The target is a carboxylic ester hydrolase.

Target sequence: MKLSILSTVALSTAVAGLTCPTNSGGGCGQYPVSGLGARKQQIQSAGGTAKDLAIAMMETENMGTNYVYGDNKSDDAANFGIFKQNWGMLRASCSQFQGQSTADYNNGAVLNSNLEQDIQCRHESESFYGFQTWVAGHRNGESGLADPNTSDIALYMSAIEWTQQQLEGGSYLTDDTRFWVDVVPI

Starting minibinder sequence: MALVINDKSVEELLNISDEDFEEILELVEEAAEELGEDAEAAVEAYREDREEGFLVVVVDDKTGNKFLLPRKEVKKLIAEAGSWSNFTFYRV

Predicted structure:
């Protein structure tokens, strides 16, 4: 056995069944989650795209809303829905929340129980901000809106795009397979 | 840049006539030229967003100042202020 086979350890990080996004910190992978295929189909039936699945999959293992209410935040910082959409961003960009203040954040909770509205707001918000700025605001809040072109945002966008690309192959839009990329959590 | 439009109510801005909209665009063009910005691009952002339904009335809740803005200027305003919390937003 040769030292080039110890390089298989470095190769296995690049080929752990997948080629990971460039600059992912702890790598990437896939594993089955019981019931996830049914959840993917439910989200797609409500209008979700492969990109929406990728975004939701990065937020929670089961693409659900069973996290702490508002993601344990309030006012403009509160998060709702399967994408953990930020209230400040929602009320500026999603038409159903027009005219609402930071203090009205509890009205965002409808997204926790209405997939169609949740997905529509995600689409409307992406159209409003553009994808890069949406990711930057989603991840970094107001400072992300001011400076969307940073290396952490580029990595997060790459993780979404990579996950979407995986989902679009084989049977992954409908099976129980979850993909992950190691990025800093919001 | 964000022009203050206090001579119209929120309701008037949400239902803005083509004539009033063109008057605002003339002011936008003039302001952009004064600042050395691309006046044609500034005006086009307004036209595109009005057509696509992304034009926004913004109220500064502290001052009562009102703005009619395309998406890119809303983002810039929030970024310069450092917070959504002082503003109320209405989609035109």
């Amino acid at each position: 056995m040769k030292l080039s086979i110890l390089s298989t350890v470095a190769l296995s990080t690049a080929v752990a069944g997948l080629t990971c996004p460039t600059n992912s910190g702890g790598g990437c992978g896939q594993y089955p989650v019981s019931g996830l295929g049914a959840r993917k189909q439910q989200i797609q039936s409500a209008g979700g795209t492969a990109k929406d699945l990728a975004i939701a999959m990065m937020e929670t293992e089961n693409m659900g809303t069973n996290y702490v209410y508002g993601d344990n935040k309030s006012d403009d910082a509160a998060n709702f829905g399967i994408f953990k959409q930020n209230w400040g961003m929602l009320r500026a960009s999603c038409s159903q929340f027009q005219g609402q203040s930071t203090a009205d954040y509890n009205n965002g909770a409808v997204l926790n129980s209405n997939l169609e509205q949740d997905i529509q707001c995600r689409h409307e918000s992406e159209s409003f901000y553009g994808f890069q700025t949406w990711v930057a605001g989603h991840r970094n809040g107001e400072s992300g809106l001011a400076d969307p072109n940073t290396s952490d945002i580029a990595l997060y966008m790459s993780a979404i795009e990579w996950t979407q690309q995986q989902l679009e192959g084989g049977s992954y839009l409908t099976d129980d397979t979850r993909f992950w990329v190691d990025v800093v959590p919001i | 840049m964000a022009l203050v439009i206090n001579d119209k109510s929120v309701e008037e801005l949400l239902n803005i006539s083509d004539e009033d909209f063109e008057e605002i665009l003339e002011l936008v063009e003039e302001a952009a030229e004064e600042l050395g910005e691309d006046a044609e691009a500034a005006v086009e952002a307004y036209r595109e967003d009005r057509e696509e339904g992304f034009l926004v009335v913004v109220v500064d809740d502290k001052t009562g100042n009102k703005f009619l803005l395309p998406r890119k200027e809303v983002k810039k305003l929030i970024a310069e202020a450092g917070s959504w919390s002082n503003f109320t937003f209405y989609r035109v």

All structures and binding outcomes described here are computed predictions, not measurements.

## Mutant 1: F54M and S85G

What happens when two loop positions in the starting binder change together, through F54M and S85G?

Prediction: The pair is beneficial, and this mutant becomes the incumbent, the design on which further mutations are made. F54 lies against target S127 and F128, whereas M54 only grazes S127. G85 keeps the backbone hydrogen bond to target D76 but gives up serine's contact with target T102. These reduced contacts do not explain the gain.

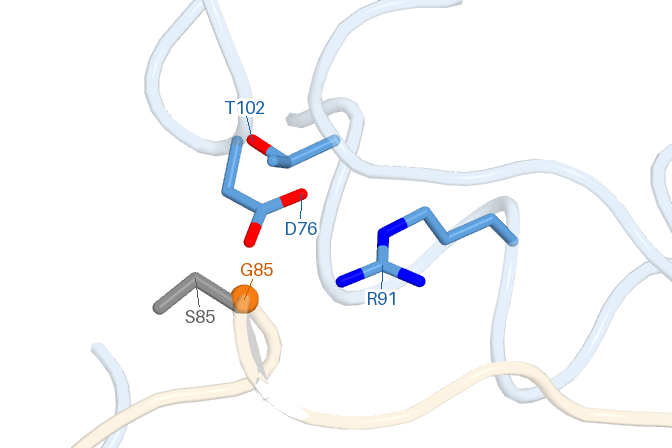
S85G with target D76, R91 and T102; close-ups show the old side chain in gray, the new one in orange and target residues in blue. In every panel, a dashed line is a polar contact in that particular model; the text goes by what most predictions agree on, which may be fewer bonds.

## Mutant 2: R71D and K75Q

How does the binder respond when R71D and K75Q replace two positive side chains on its fourth helix?

Prediction: Binding is much weaker, and the incumbent stays. Binder R71 hydrogen-bonds to the backbone of target S127 and rests on F128, while binder K75 bonds to the backbone of target Y129 and packs against that residue. The mutant cannot be placed reliably on the target. Short, acidic aspartate is probably a poor substitute for a long hydrogen-bond donor, though either mutation could be responsible.

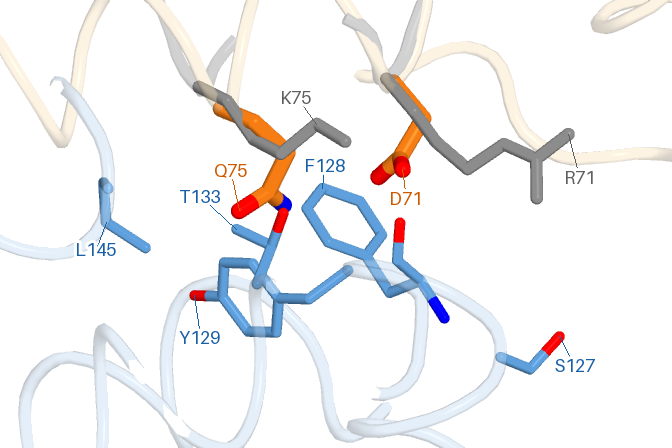
R71D and K75Q, overlaid on the incumbent's pose, with target S127, F128 and Y129.

## Mutant 3: I78K and R91E

What follows from I78K in the binder's fourth helix, together with R91E in its third strand?

Prediction: The pair is strongly deleterious and is dropped. Binder I78 touches target L145, and binder R91 hydrogen-bonds to the backbone of target S93 and, through its own backbone, to target Q98. Neither replacement holds a lasting contact, and the binder sits differently. A charge beside leucine and a charge reversal on the strand are both plausible causes.

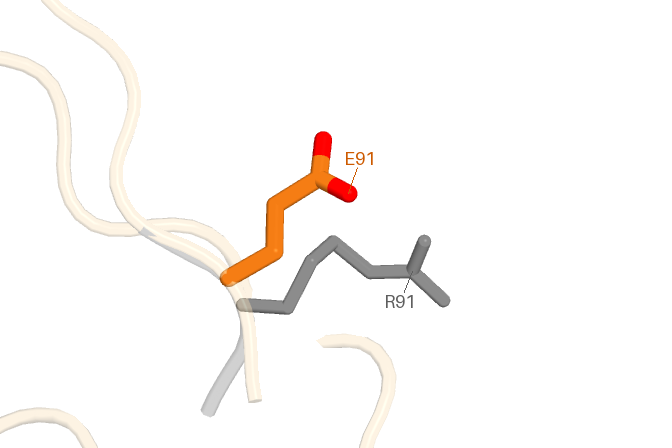
R91E, with the old binder overlaid on the new pose and no target residue near enough to draw.

## Mutant 4: K75Y

What does an aromatic ring do on the binder's fourth helix, as K75Y?

Prediction: The mutant binds more tightly and becomes the incumbent. Lysine engages only target Y129, but tyrosine hydrogen-bonds to the backbones of F128 and Y129 and lies against both, as well as T133. Binder M54 and R91 also pick up contact with target F128. An uncharged, more hydrophobic side chain may suit this aromatic patch.

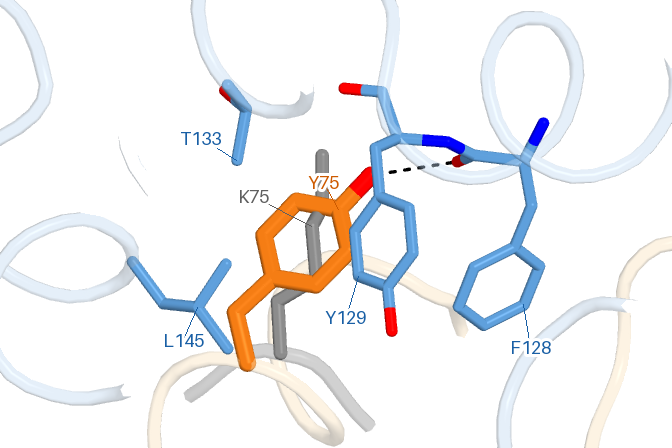
K75Y with target F128, Y129, T133 and L145.

## Mutant 5: R71Q and R91M

Suppose two binder arginines become uncharged, through R71Q and R91M: where does the mutant rank?

Prediction: It ranks far worse, so both arginines stay. Each leans on target F128 and hydrogen-bonds to the target backbone, binder R71 at S127 and binder R91 at S93. Without them, no dependable arrangement of the complex emerges. Arginine's reach and hydrogen-bonding tip probably matter at one or both positions.

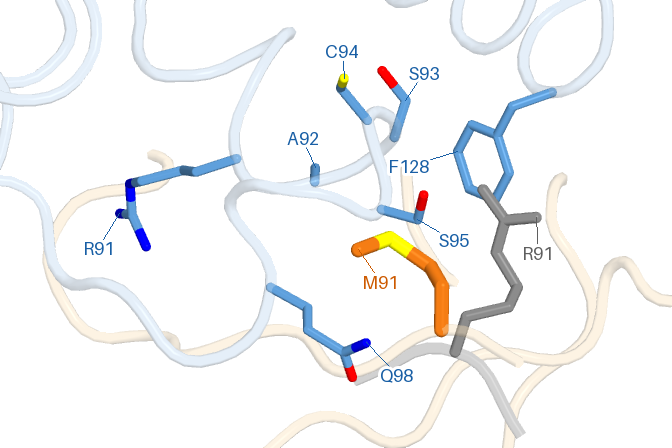
Binder R91M with target S93, Q98, F128 and their neighbors.

## Mutant 6: G82Y

What if a binder loop glycine acquires a ring, in G82Y?

Prediction: The mutation is highly unfavorable and is set aside. G82 just brushes target E142, and with tyrosine the binder's placement becomes uncertain. The loop may need glycine's backbone freedom, or it may lack room for a ring.

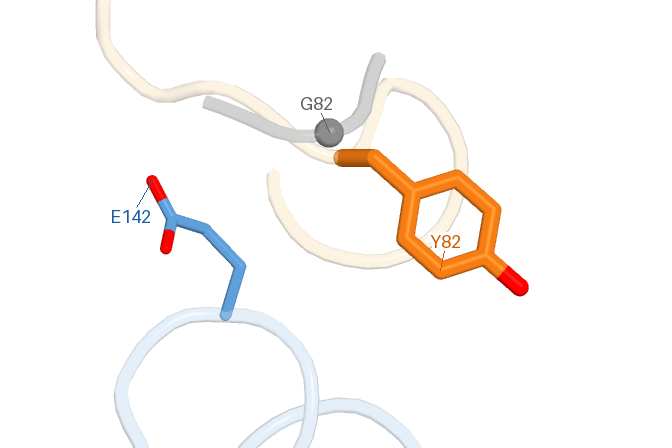
G82Y with target E142.

## Mutant 7: Y75I

How does a branched aliphatic side chain compare with the binder's tyrosine, in Y75I?

Prediction: Binding is stronger, and I75 is carried forward. Isoleucine keeps the packing against target Y129 while shedding tyrosine's hydrogen bonds and its contacts with F128 and T133. Binder A79 gains target L145, while binder M54 loses target F128 and binder W84 loses target D76. The contacts alone do not account for the gain, but it suggests that nonpolar fit against Y129 matters more here than hydrogen bonding.

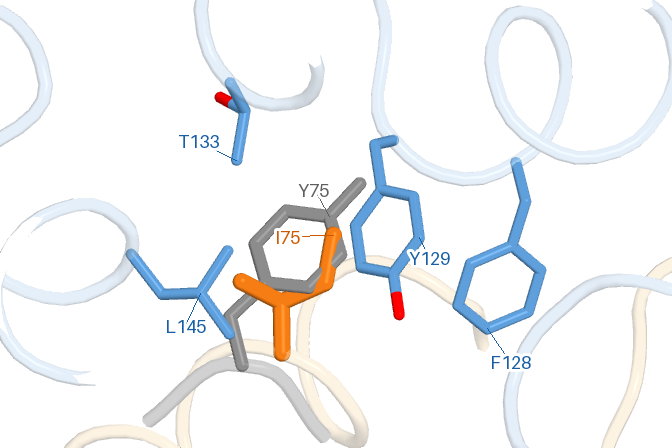
Y75I with target F128, Y129, T133 and L145.

## Mutant 8: G85R

What does a long, charged side chain bring to the binder loop, in G85R?

Prediction: The mutant binds far more weakly, and glycine stays. The backbone hydrogen bond to target D76 persists and binder M54 regains target F128, but the arginine side chain finds no partner. No lost contact explains the result; crowding or repulsion near target R91 is a possibility.

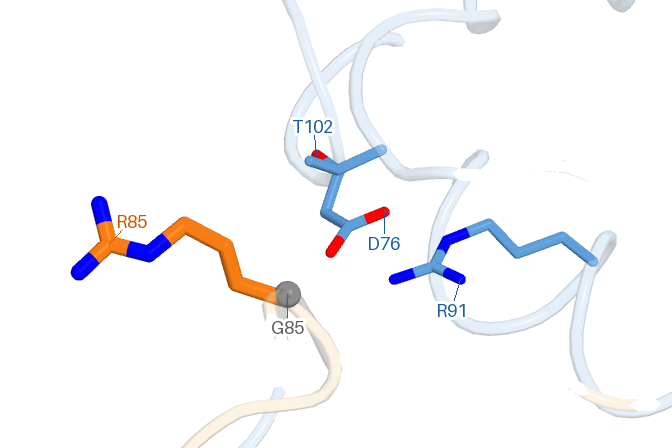
G85R with target D76, R91 and T102.

## Mutant 9: G85S

And if G85S restores the binder's original serine?

Prediction: The mutation is about neutral, and the incumbent keeps G85. Both residues bond through their backbone to target D76, and serine adds contact with target T102 to no evident benefit. This hints that F54M supplies the gain in the first mutant, although position 75 has changed since then.

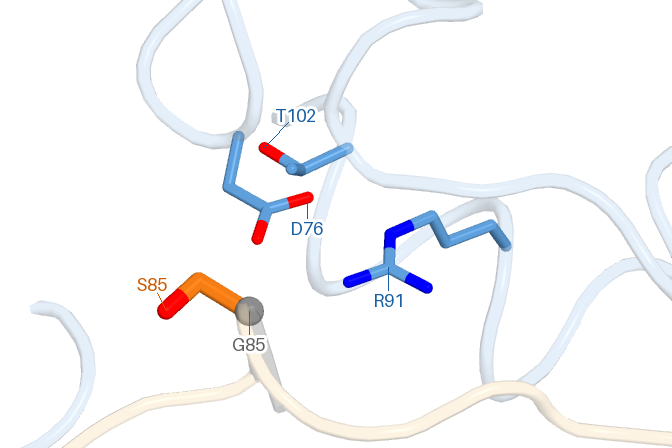
G85S with target D76, R91 and T102.

## Mutant 10: V59I and I75N

What comes of pairing V59I, in the binder's first strand, with I75N on its fourth helix?

Prediction: The pair is unfavorable and is not kept. Position 59 has no consistent contact with the target as either residue. N75 still meets target Y129; binder A79 loses target L145, and binder M54 regains target F128. Polar asparagine is plausibly a poorer partner for the Y129 ring, but an effect of V59I within the binder cannot be excluded.

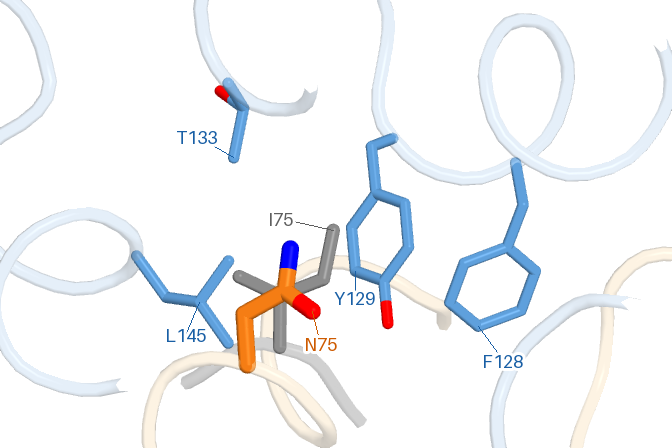
I75N with target F128, Y129, T133 and L145.

## Mutant 11: A79F

How does a larger hydrophobic residue fare on the same binder helix, in A79F?

Prediction: The mutant ranks much worse, leaving the incumbent in place. Alanine's methyl group nestles against target L145 and A146, whereas the phenylalanine mutant has no well-defined binding position. The helix probably approaches too closely here to admit a ring.

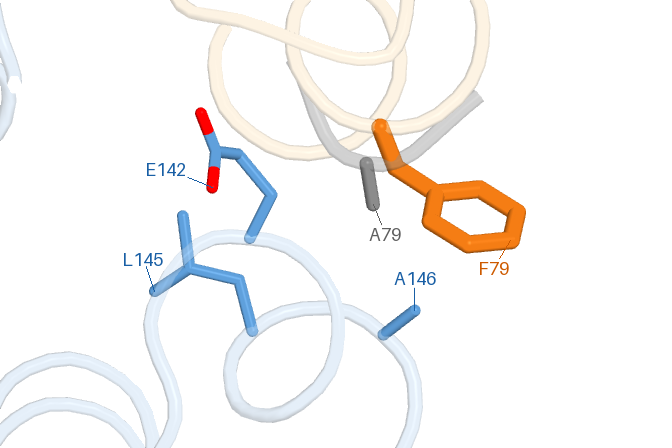
A79F with target E142, L145 and A146.

## Mutant 12: F89L

What is the effect of exchanging aromatic for aliphatic in the binder's third strand, with F89L?

Prediction: The mutation is markedly deleterious, and F89 stays. Leucine preserves the backbone-to-backbone hydrogen bond with target G99 and the contact with A92, but loses the packing against target R91. Binder I78 also parts from target L145. A flat ring likely suits the target's arginine, perhaps through a cation–π interaction that leucine cannot offer.

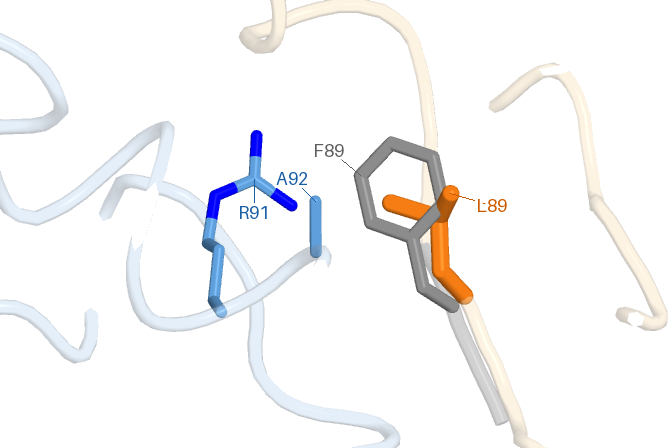
F89L with target R91 and A92.

## Mutant 13: S83M

What happens when S83M lengthens a small polar residue in the binder loop?

Prediction: Binding is much weaker, and the mutation is discarded. Serine only skims target E142, while M83 forms a backbone hydrogen bond to it. Next door, however, binder W84 loses its hydrogen bond to target G88 and its contact with G141. The new bond may come at the price of unseating the tryptophan.

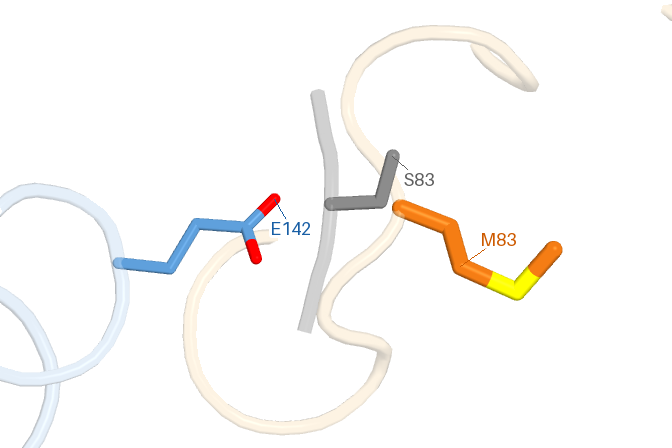
S83M with target E142.

## Mutant 14: W84L

What about changing that binder tryptophan itself, with W84L?

Prediction: The mutation is strongly unfavorable, so W84 remains. Tryptophan spans target G88, M89, G141, E142 and L145 and donates a hydrogen bond to the G88 backbone. Leucine keeps the backbone bond to target R91 and adds one to E142, but its packing shrinks to G88 and E142, and the G88 bond disappears. Binder I78 and A79 both lose target L145. The broad indole appears to anchor the loop and help seat the adjacent helix.

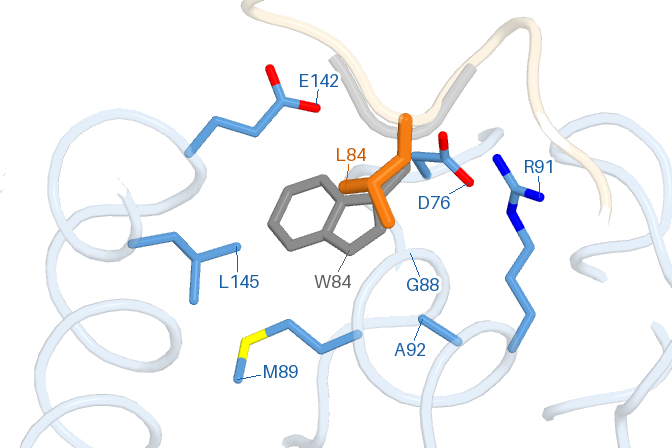
W84L with target G88, M89, R91, E142 and L145.

## Mutant 15: G85N

How does an amide side chain behave in the binder loop, as G85N?

Prediction: The mutant binds far more weakly and is not adopted. It retains the backbone bond to target D76 and adds a hydrogen bond to T102, while binder M54 regains target F128. These gains leave the outcome unexplained. Taken with glycine, serine and arginine, it suggests that only very small residues fit here.

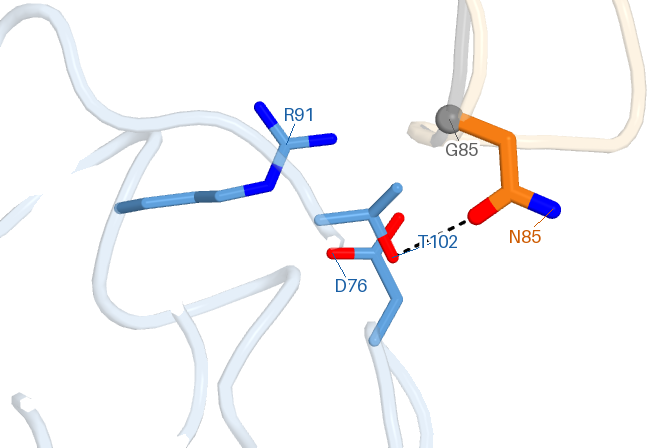
G85N with target D76, R91 and T102.

## What the target wants

The best design overall is mutant 7, which carries F54M, K75I and S85G relative to the start. It ranks far better than the starting binder, and its interface is predicted with confidence.

Final sequence: MALVINDKSVEELLNISDEDFEEILELVEEAAEELGEDAEAAVEAYREDREEGMLVVVVDDKTGNKFLLPRKEVIKLIAEAGSWGNFTFYRV

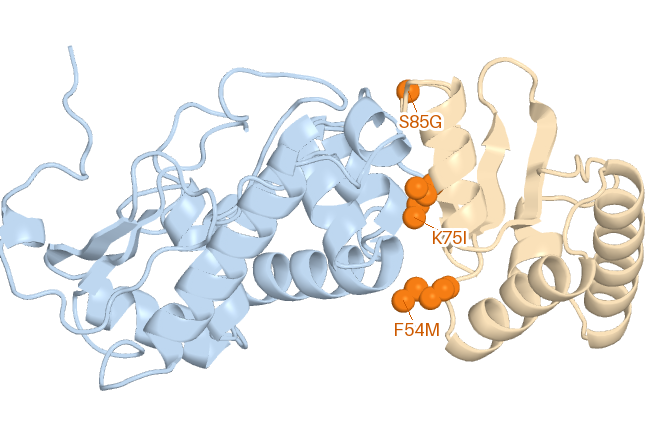
The final complex, with the target in pale blue, the binder in pale orange and side chains that differ from the start as orange spheres.

The predictions favor keeping two aromatic anchors on the binder: W84, spanning the target surface from G88 and M89 to G141, E142 and L145, and F89, against target R91 and A92. Leucine substitutes for neither. Around them, the backbones of binder G85, F87 and F89 hydrogen-bond to target D76, R91 and G99, respectively.

Along the fourth helix, the predictions favor a nonpolar face, with binder V74 on target F128, I75 on target Y129, and I78 and a small A79 by target L145. Isoleucine is the best residue tried at position 75. They also favor retaining binder R71 and R91, which reach the target backbone and rest on F128, although these are only ever changed in double mutants.

The changes to avoid, by these predictions, are bulky residues at binder positions 79, 82 and 83, and anything larger than serine at 85. An extra hydrogen bond is no assurance of stronger predicted binding to this target, where side-chain size and nonpolar fit appear to count for more.